Q: What chemical problem does this site on bacterial dodecin, a flavoprotein, pose for a minibinder?

A: A helix and neighbouring strands place nonpolar side chains right beside charged ones, so a binder has to fit a surface that is part oily and part water-loving. Every structure and binding outcome discussed here is a computed prediction, not an assay result.

Q: The target sequence is MYGADRIYKKVEIIGVSKISIEAAIETAVTKARASLDKLSWFEVQDIRGHIGDDGKVSEYQVVLKVAFQLKGE

The starting binder, 72 residues long, is GPISVELLFRITEMILEKVKDMPPQLAYGMLKSRIGVLKKHYKKATKKEKRRIRRFIREFERLLKEYEKKLQ

A model of the two together, with the target as the first chain:
């Protein structure tokens, strides 16, 4: 017979950090898990940054897609 | 946490691919920062991972020199 269909919602979030790309991801995923029920996976879509007045990278910015399952009930 | 060694390397590959589309100042900063991250991981890396890290660092250092010429 047929199995149950799983349906997922993707939300785009942007992680930011003055420290590193990895820190930006970790912070964003941690906060998404705290705010969204049952985070299933994430995908790194893009890596960007901001250049400060001193000409150095002042902020790392990571565009993420985070996925979580929609409940069937 | 969510950052595995394999994800670390995939991020490094993504940076290598994307720096060509970045402004030179940002590309320079990204490459320099990535070298630092790789060197930090090197201390705890396995033998296989150390070889992979060394290859990335050589490539990134070569690219840094190219960007230094573009920036002055």
């Amino acid at each position: 017979m047929y199995g149950a269909d799983r349906i997922y919602k993707k939300v785009e979030i942007i992680g930011v950090s003055k420290i590193s790309i990895e820190a930006a991801i970790e912070t964003a995923v941690t906060k998404a898990r705290a705010s969204l029920d049952k985070l299933s996976w994430f995908e790194v879509q893009d890596i960007r940054g901001h250049i400060g007045d001193d000409g150095k990278v002042s902020e790392y910015q990571v565009v993420l897609k985070v996925a979580f399952q929609l409940k069937g009930e | 946490g969510p950052i595995s060694v394999e994800l670390l390397f995939r991020i490094t590959e993504m940076i290598l691919e994307k720096v060509k589309d970045m402004p030179p100042q940002l590309a320079y900063g990204m490459l320099k920062s990535r070298i630092g991250v790789l060197k930090k991981h090197y201390k705890k890396a396995t033998k296989k991972e150390k070889r992979r890290i060394r290859r990335f660092i050589r490539e990134f250092e070569r690219l840094l020199k190219e960007y230094e010429k573009k920036l002055q």

How are its mutants judged?

A: Each is made from the template, the best design so far, and compared with it. Substitutions carry forward only when the mutant is predicted to bind better.

Q: Take L7Y with M30F. Binder Leu7, in helix 1, touches target Phe42, and Met30, in helix 2, meets target Ile47, Arg48 and Tyr60. Is the pair favourable?

A: No, it is predicted to be unfavourable. Tyr7 adds target Val44, including a hydrogen bond to its backbone, and Phe30 adds target Ile21 and Gly49. These gains leave the decline unexplained.

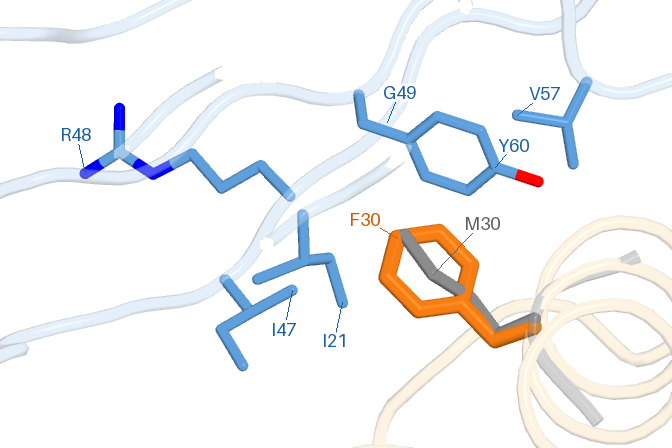
M30F near target Ile21, Ile47 and Tyr60, with the old side chain gray, the new one orange and target residues blue. In every panel, a dashed line is a polar contact in that particular model; the description keeps to bonds found in a majority of the models.

Q: Binder Leu8 grazes target Glu22, and Arg34, in helix 2, forms a salt bridge with it. Is the L8V, R34F mutant the better binder?

A: No, it is predicted to be comparable. Val8 has no lasting contact, while Phe34 rests on target Ile21. Contacts elsewhere both form and break, perhaps cancelling out.

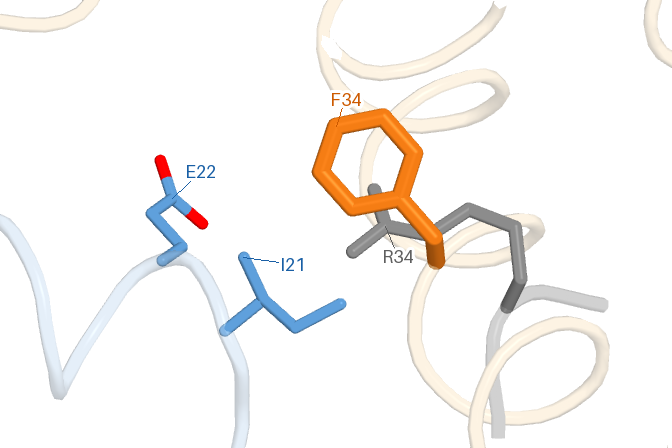
R34F beside target Ile21 and Glu22.

Q: Binder Leu26, in helix 2, sits against target Gly49, Ile51 and Val57. Is L26V an upgrade?

A: No, it is a predicted downgrade, with no reliable placement on the target. Valine may be too short to span those residues, and its branching near the backbone suits a helix less well.

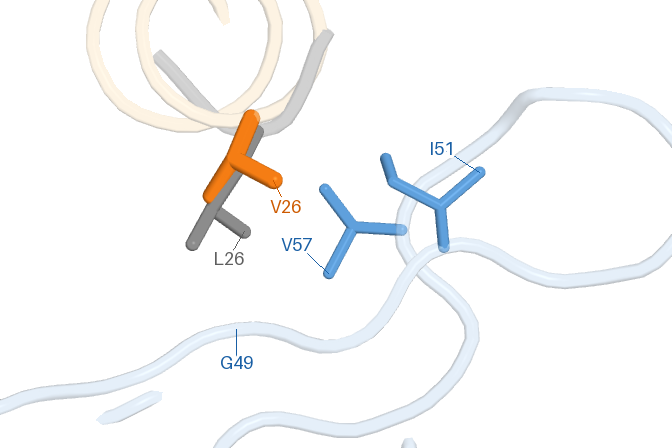
L26V with target Gly49, Ile51 and Val57.

Q: Binder Ile11, in helix 1, contacts target Ile21 and Glu22. Briefly, what does I11W do to binding?

A: It sharply erodes predicted binding. No convincing complex emerges, plausibly because the bulky indole ring cannot fit where isoleucine sits.

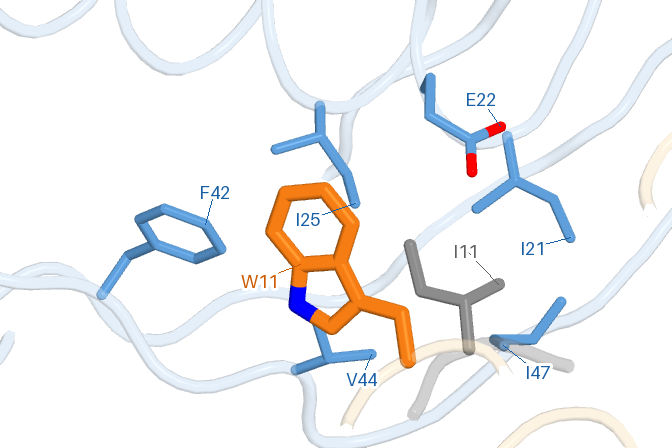
I11W among target Ile21, Glu22, Ile25 and Val44.

Q: Binder Ile15, in helix 1, touches target Ile21, and Gln25, in helix 2, touches target Ile51. How does I15K with Q25I change affinity?

A: It is expected to lower it greatly, and the binding geometry becomes uncertain. Putting a charge against a nonpolar residue is a plausible cause, but neither substitution is assessed alone.

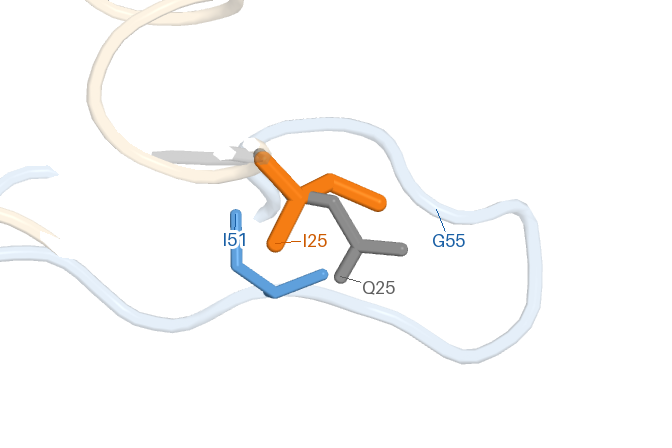
Q25I near target Ile51 and Gly55, with the mutant laid onto the template's pose.

Q: Binder Ile3, in the opening loop, contacts target Glu22 and Ile25, while Met30 meets target Ile47, Arg48 and Tyr60. Is I3K with M30L an improvement?

A: No, the prediction is a step backward. Lys3 trades its packing for a salt bridge to target Glu26, and Leu30 loses target Arg48. The bridge apparently does not repay the lost packing.

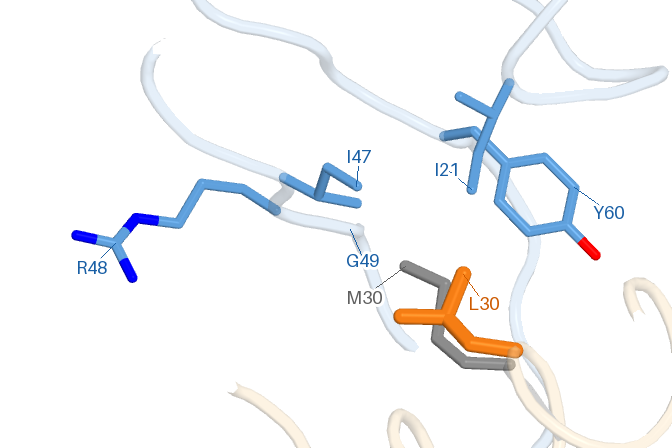
M30L with target Ile47, Arg48 and Tyr60.

Q: In the binder's loops, Pro2 touches target Glu26 and Met22 just brushes target Ile47. Is P2F with M22F favourable?

A: Yes, it is predicted to be favourable, and this mutant becomes the template. Phe2 keeps target Glu26 and adds Val29 and Phe42, while Phe22 still only brushes target Ile47. More nonpolar coverage may help, though the credit belongs to the pair.

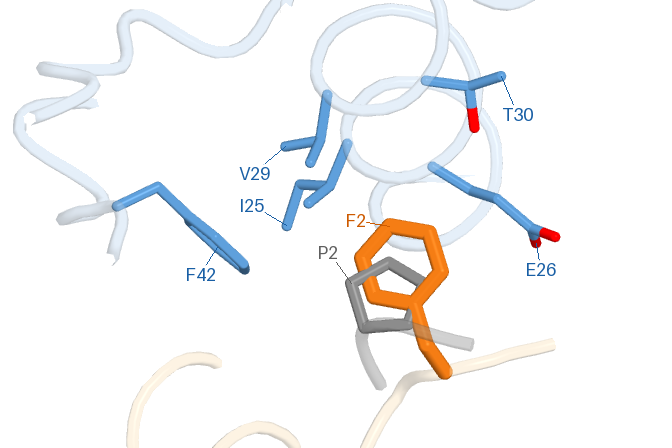
P2F near target Glu26, Val29 and Phe42.

Q: Binder Phe2 now has those contacts, and Ser33, in helix 2, lightly touches target Tyr60. Is the F2R, S33Y mutant the better binder?

A: No, it is predicted to be far worse, with no dependable docking. Arginine may suit the nonpolar patch poorly, or tyrosine may crowd target Tyr60.

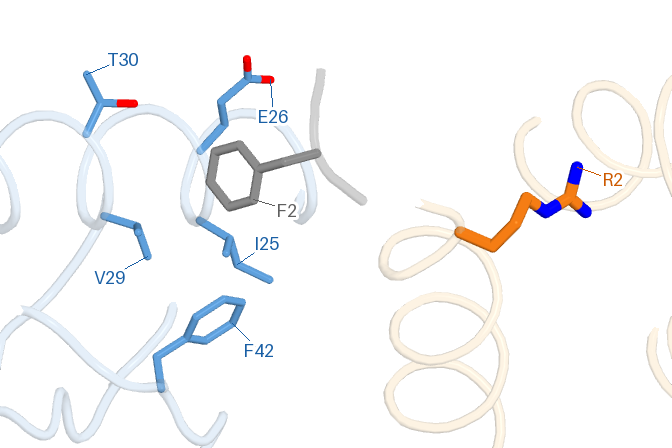
F2R near target Glu26, Val29 and Phe42, superimposed on the template's pose.

Q: Binder Ile11 lies against target Ile21, Glu22 and Ile25, and Met30 against target Ile21, Ile47 and Tyr60. Is I11K with M30Y an upgrade?

A: No, it is a large predicted downgrade, and the new contacts cannot be assigned. Burying lysine among isoleucines is probably costly even with a glutamate nearby, and the rigid tyrosine may contribute.

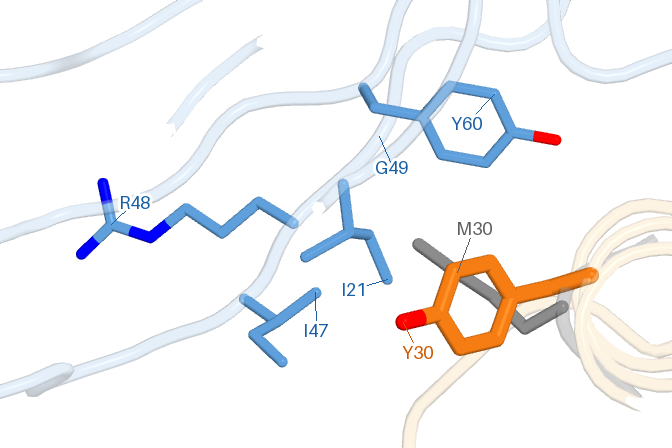
M30Y near target Ile21, Ile47 and Tyr60, overlaid on the template's pose.

Q: Binder Arg34 still pairs with target Glu22. What does R34L do to binding?

A: It erodes modelled binding. Leu34 contacts target Ile21, while binder Ile11 and Ile15 leave that residue and gain contacts on the strands. This rearrangement may matter more than the missing salt bridge, which the comparable Phe34 mutant also lacks.

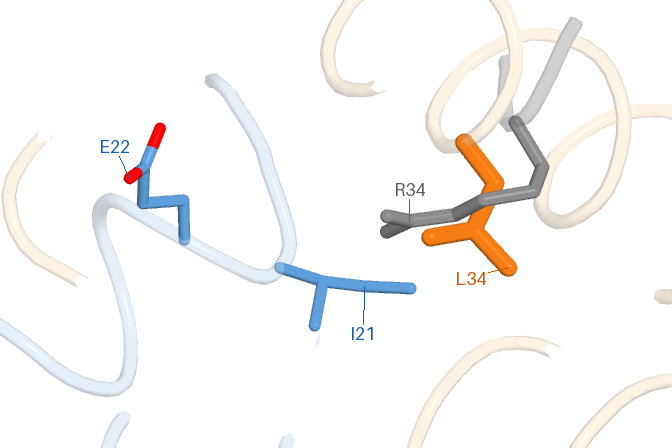
R34L beside target Ile21 and Glu22.

Q: Binder Leu26 spans target Gly49, Ile51 and Val57. How does L26T change affinity?

A: It is predicted to lower it. Thr26 retains target Ile51 and hydrogen-bonds to the Gly55 backbone, but loses the other contacts. Binder Met30 also slips from target Ile47 and Tyr60 toward Val57. As with valine, a short, branched side chain seems a poor replacement.

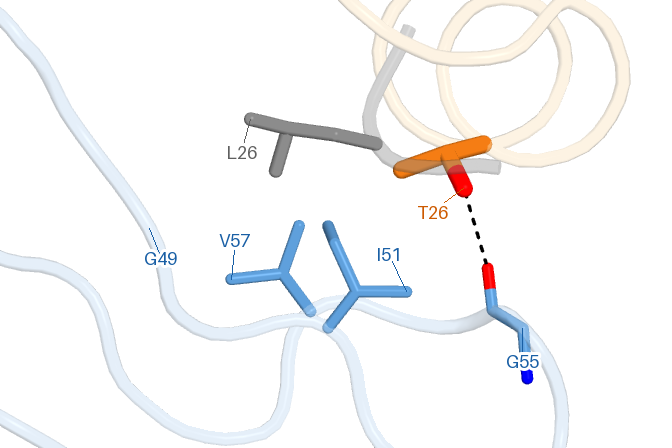
L26T with target Gly49, Ile51, Gly55 and Val57.

Q: Binder Val37, in helix 2, scarcely reaches target Glu22. Is V37E an improvement?

A: No, predicted binding is roughly equal, so valine stays. Glu37 lies against target Glu22, where added contact may offset repulsion between the negative charges.

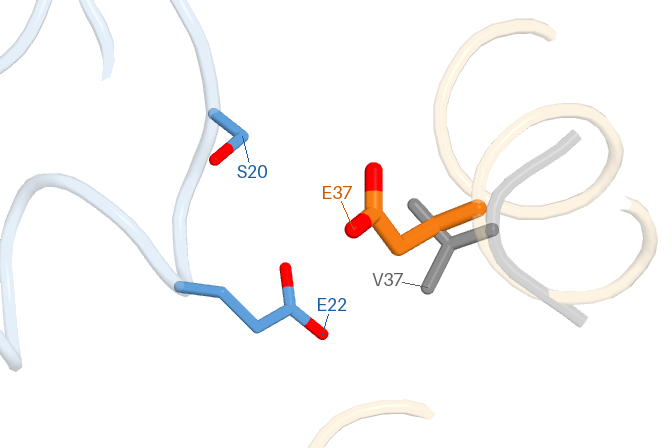
V37E near target Ser20 and Glu22.

Q: Binder Gly29, in helix 2, makes glancing contact with target Val57 and Tyr60. Is G29Y favourable?

A: No, the computed effect is unfavourable. Tyr29 rests on target Val57, but binder Gln25 loses target Ile51. The ring may prop the helix away from the strands.

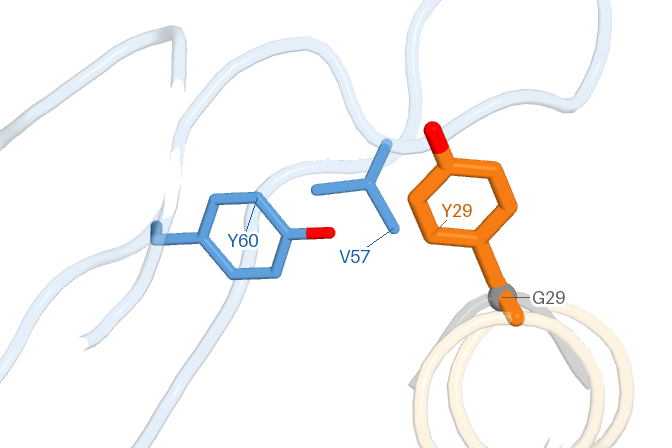
G29Y with target Val57 and Tyr60.

Q: Binder Leu7 touches target Phe42, and Arg34 bridges to target Glu22. Is the L7P, R34K mutant the better binder?

A: No, it is predicted to be much worse, without a trustworthy bound arrangement. Lysine preserves the charge, so proline disrupting helix 1 is the likelier cause, though the pair cannot establish that.

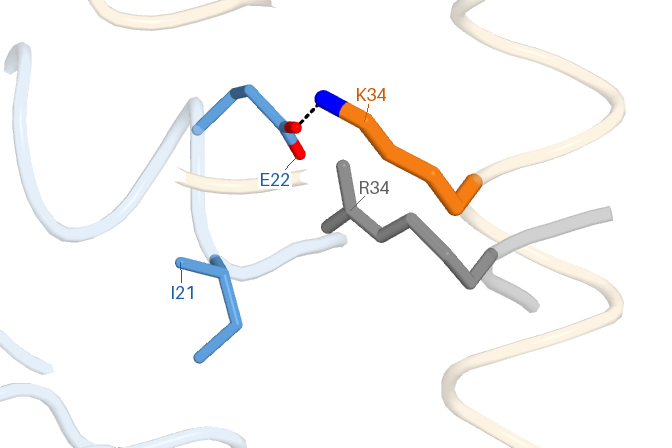
R34K beside target Ile21 and Glu22.

Q: Binder Leu7 meets target Phe42, and Met14, further along helix 1, covers target Val44 through Ile47. Is L7M with M14V an upgrade?

A: No, it is modelled as a downgrade. Met7 keeps target Phe42, while Val14 loses target Gln45. Valine's shorter reach or weaker helix preference may be responsible, but Met7 could share the blame.

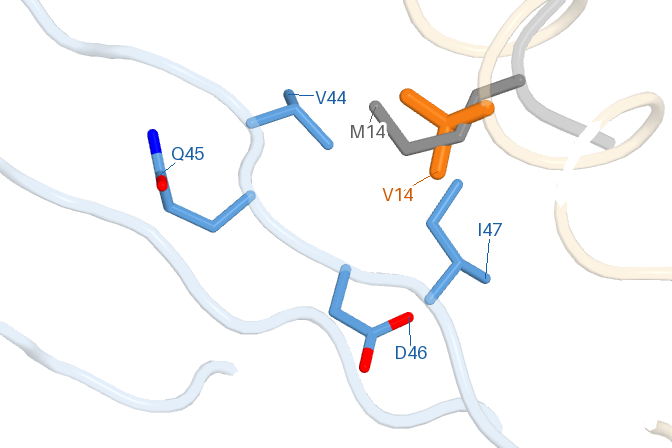
M14V with target Val44, Gln45, Asp46 and Ile47.

Q: And R34E, at the binder arginine that pairs with target Glu22? What does that do to binding?

A: It boosts predicted binding and joins the template. Glu34 sits near the like-charged target Glu22, which does not explain a gain. Changes elsewhere might: the binder's Gly1 backbone hydrogen-bonds to target Glu26, Ile11 adds target Val44, and Ile15 moves from target Ile21 to Ile47, although Leu26 loses target Ile51. R34L shares some of these shifts, but here Ile11 also keeps its hold on the target helix.

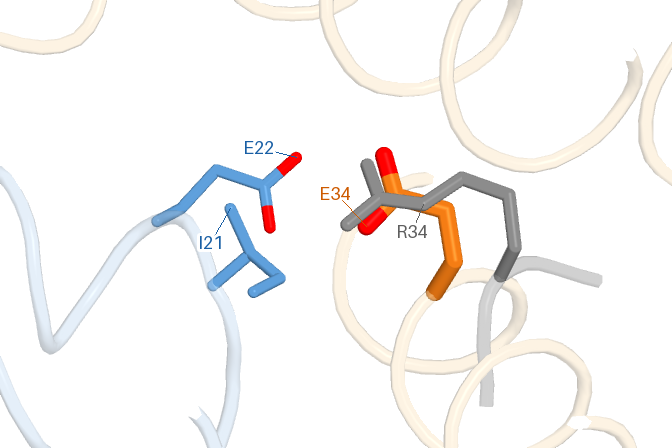
R34E beside target Ile21 and Glu22.

Q: Binder Ile3 touches target Glu22 and Ile25, while Ile11 touches both plus target Ile21 and Val44. How does I3F with I11M change affinity?

A: It is expected to lower it substantially. Phe3 keeps the same partners, but Met11 loses target Glu22. New polar contacts form elsewhere, while the binder's Gly1 hydrogen bond and some packing by Met14 and Met30 vanish. Altered shape may unsettle the fit, though the contacts hardly explain so large a drop.

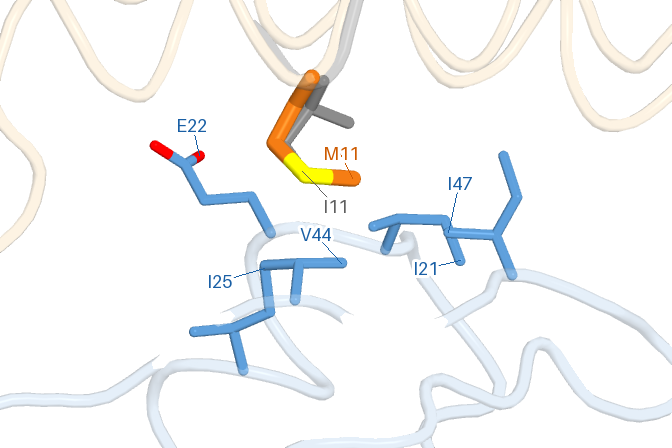
I11M among target Ile21, Glu22, Ile25 and Val44.

Q: Binder Phe2 contacts target Glu26, Val29 and Phe42, while His41, in helix 2, has no consistent partner on the target. Is F2P with H41W an improvement?

A: Yes, it is a predicted improvement, and both substitutions are kept. Pro2 reaches the same residues, and Trp41 makes no stable target contact. The binder's Gly1 loses its hydrogen bond and Pro23 leaves target Ile51, so the contacts do not account for the gain.

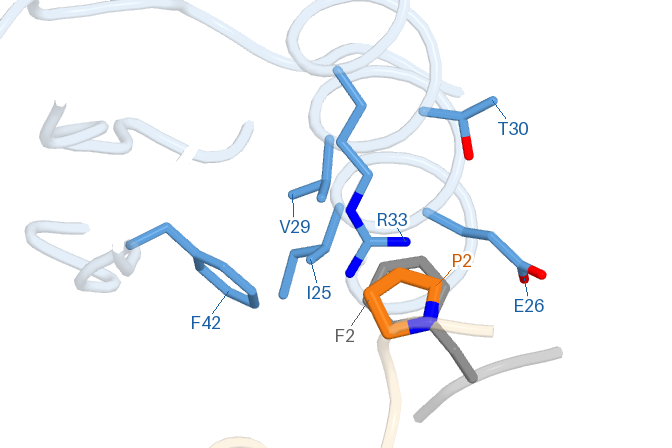
F2P near target Glu26, Val29 and Phe42.

Q: Which design is best overall?

A: That last mutant, whose sequence is GPISVELLFRITEMILEKVKDFPPQLAYGMLKSEIGVLKKWYKKATKKEKRRIRRFIREFERLLKEYEKKLQ

With position 2 back to proline, it differs from the start by M22F, R34E and H41W. It is predicted to bind far better than the start, and its interface is modelled with confidence.

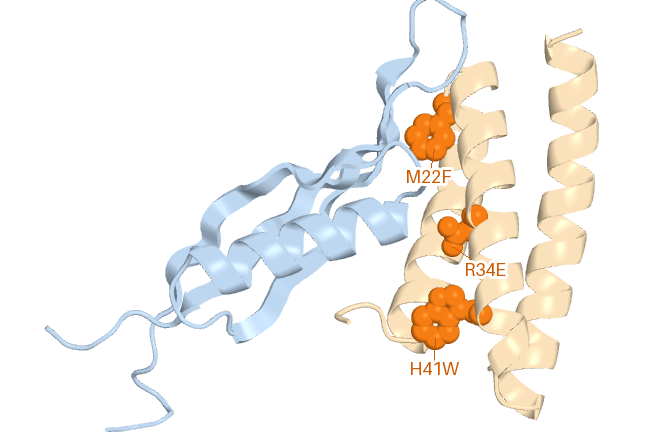
The whole final complex, with the target pale blue, the binder pale orange and side chains that differ from the start as orange spheres.

Q: So what does this target want from a binder?

A: The predictions favour closely fitted nonpolar side chains. At the binder's beginning, Pro2 and Ile3 cover target Ile25, Val29 and Phe42. In helix 1, Leu7 meets target Phe42, Ile11 fits against target Ile21 and Ile25, and Met14 and Ile15 reach target Ile47, as does the loop's Phe22. Binder Lys18 adds a salt bridge to target Asp46, though it is never varied.

In binder helix 2, they favour leucine's reach at 26, tiny glycine at 29 and flexible methionine at 30, all facing the target's strands. Glutamate is preferred at 34 despite target Glu22 nearby, and position 37 tolerates valine or glutamate.

They argue against bulk at binder positions 11 and 29, shorter side chains at 26 and leucine at 34. Paired substitutions also suggest avoiding positive charges at 2, 3, 11 and 15, and proline within helix 1. An extra hydrogen bond or salt bridge is no assurance of better predicted binding, particularly when it comes at the cost of packing.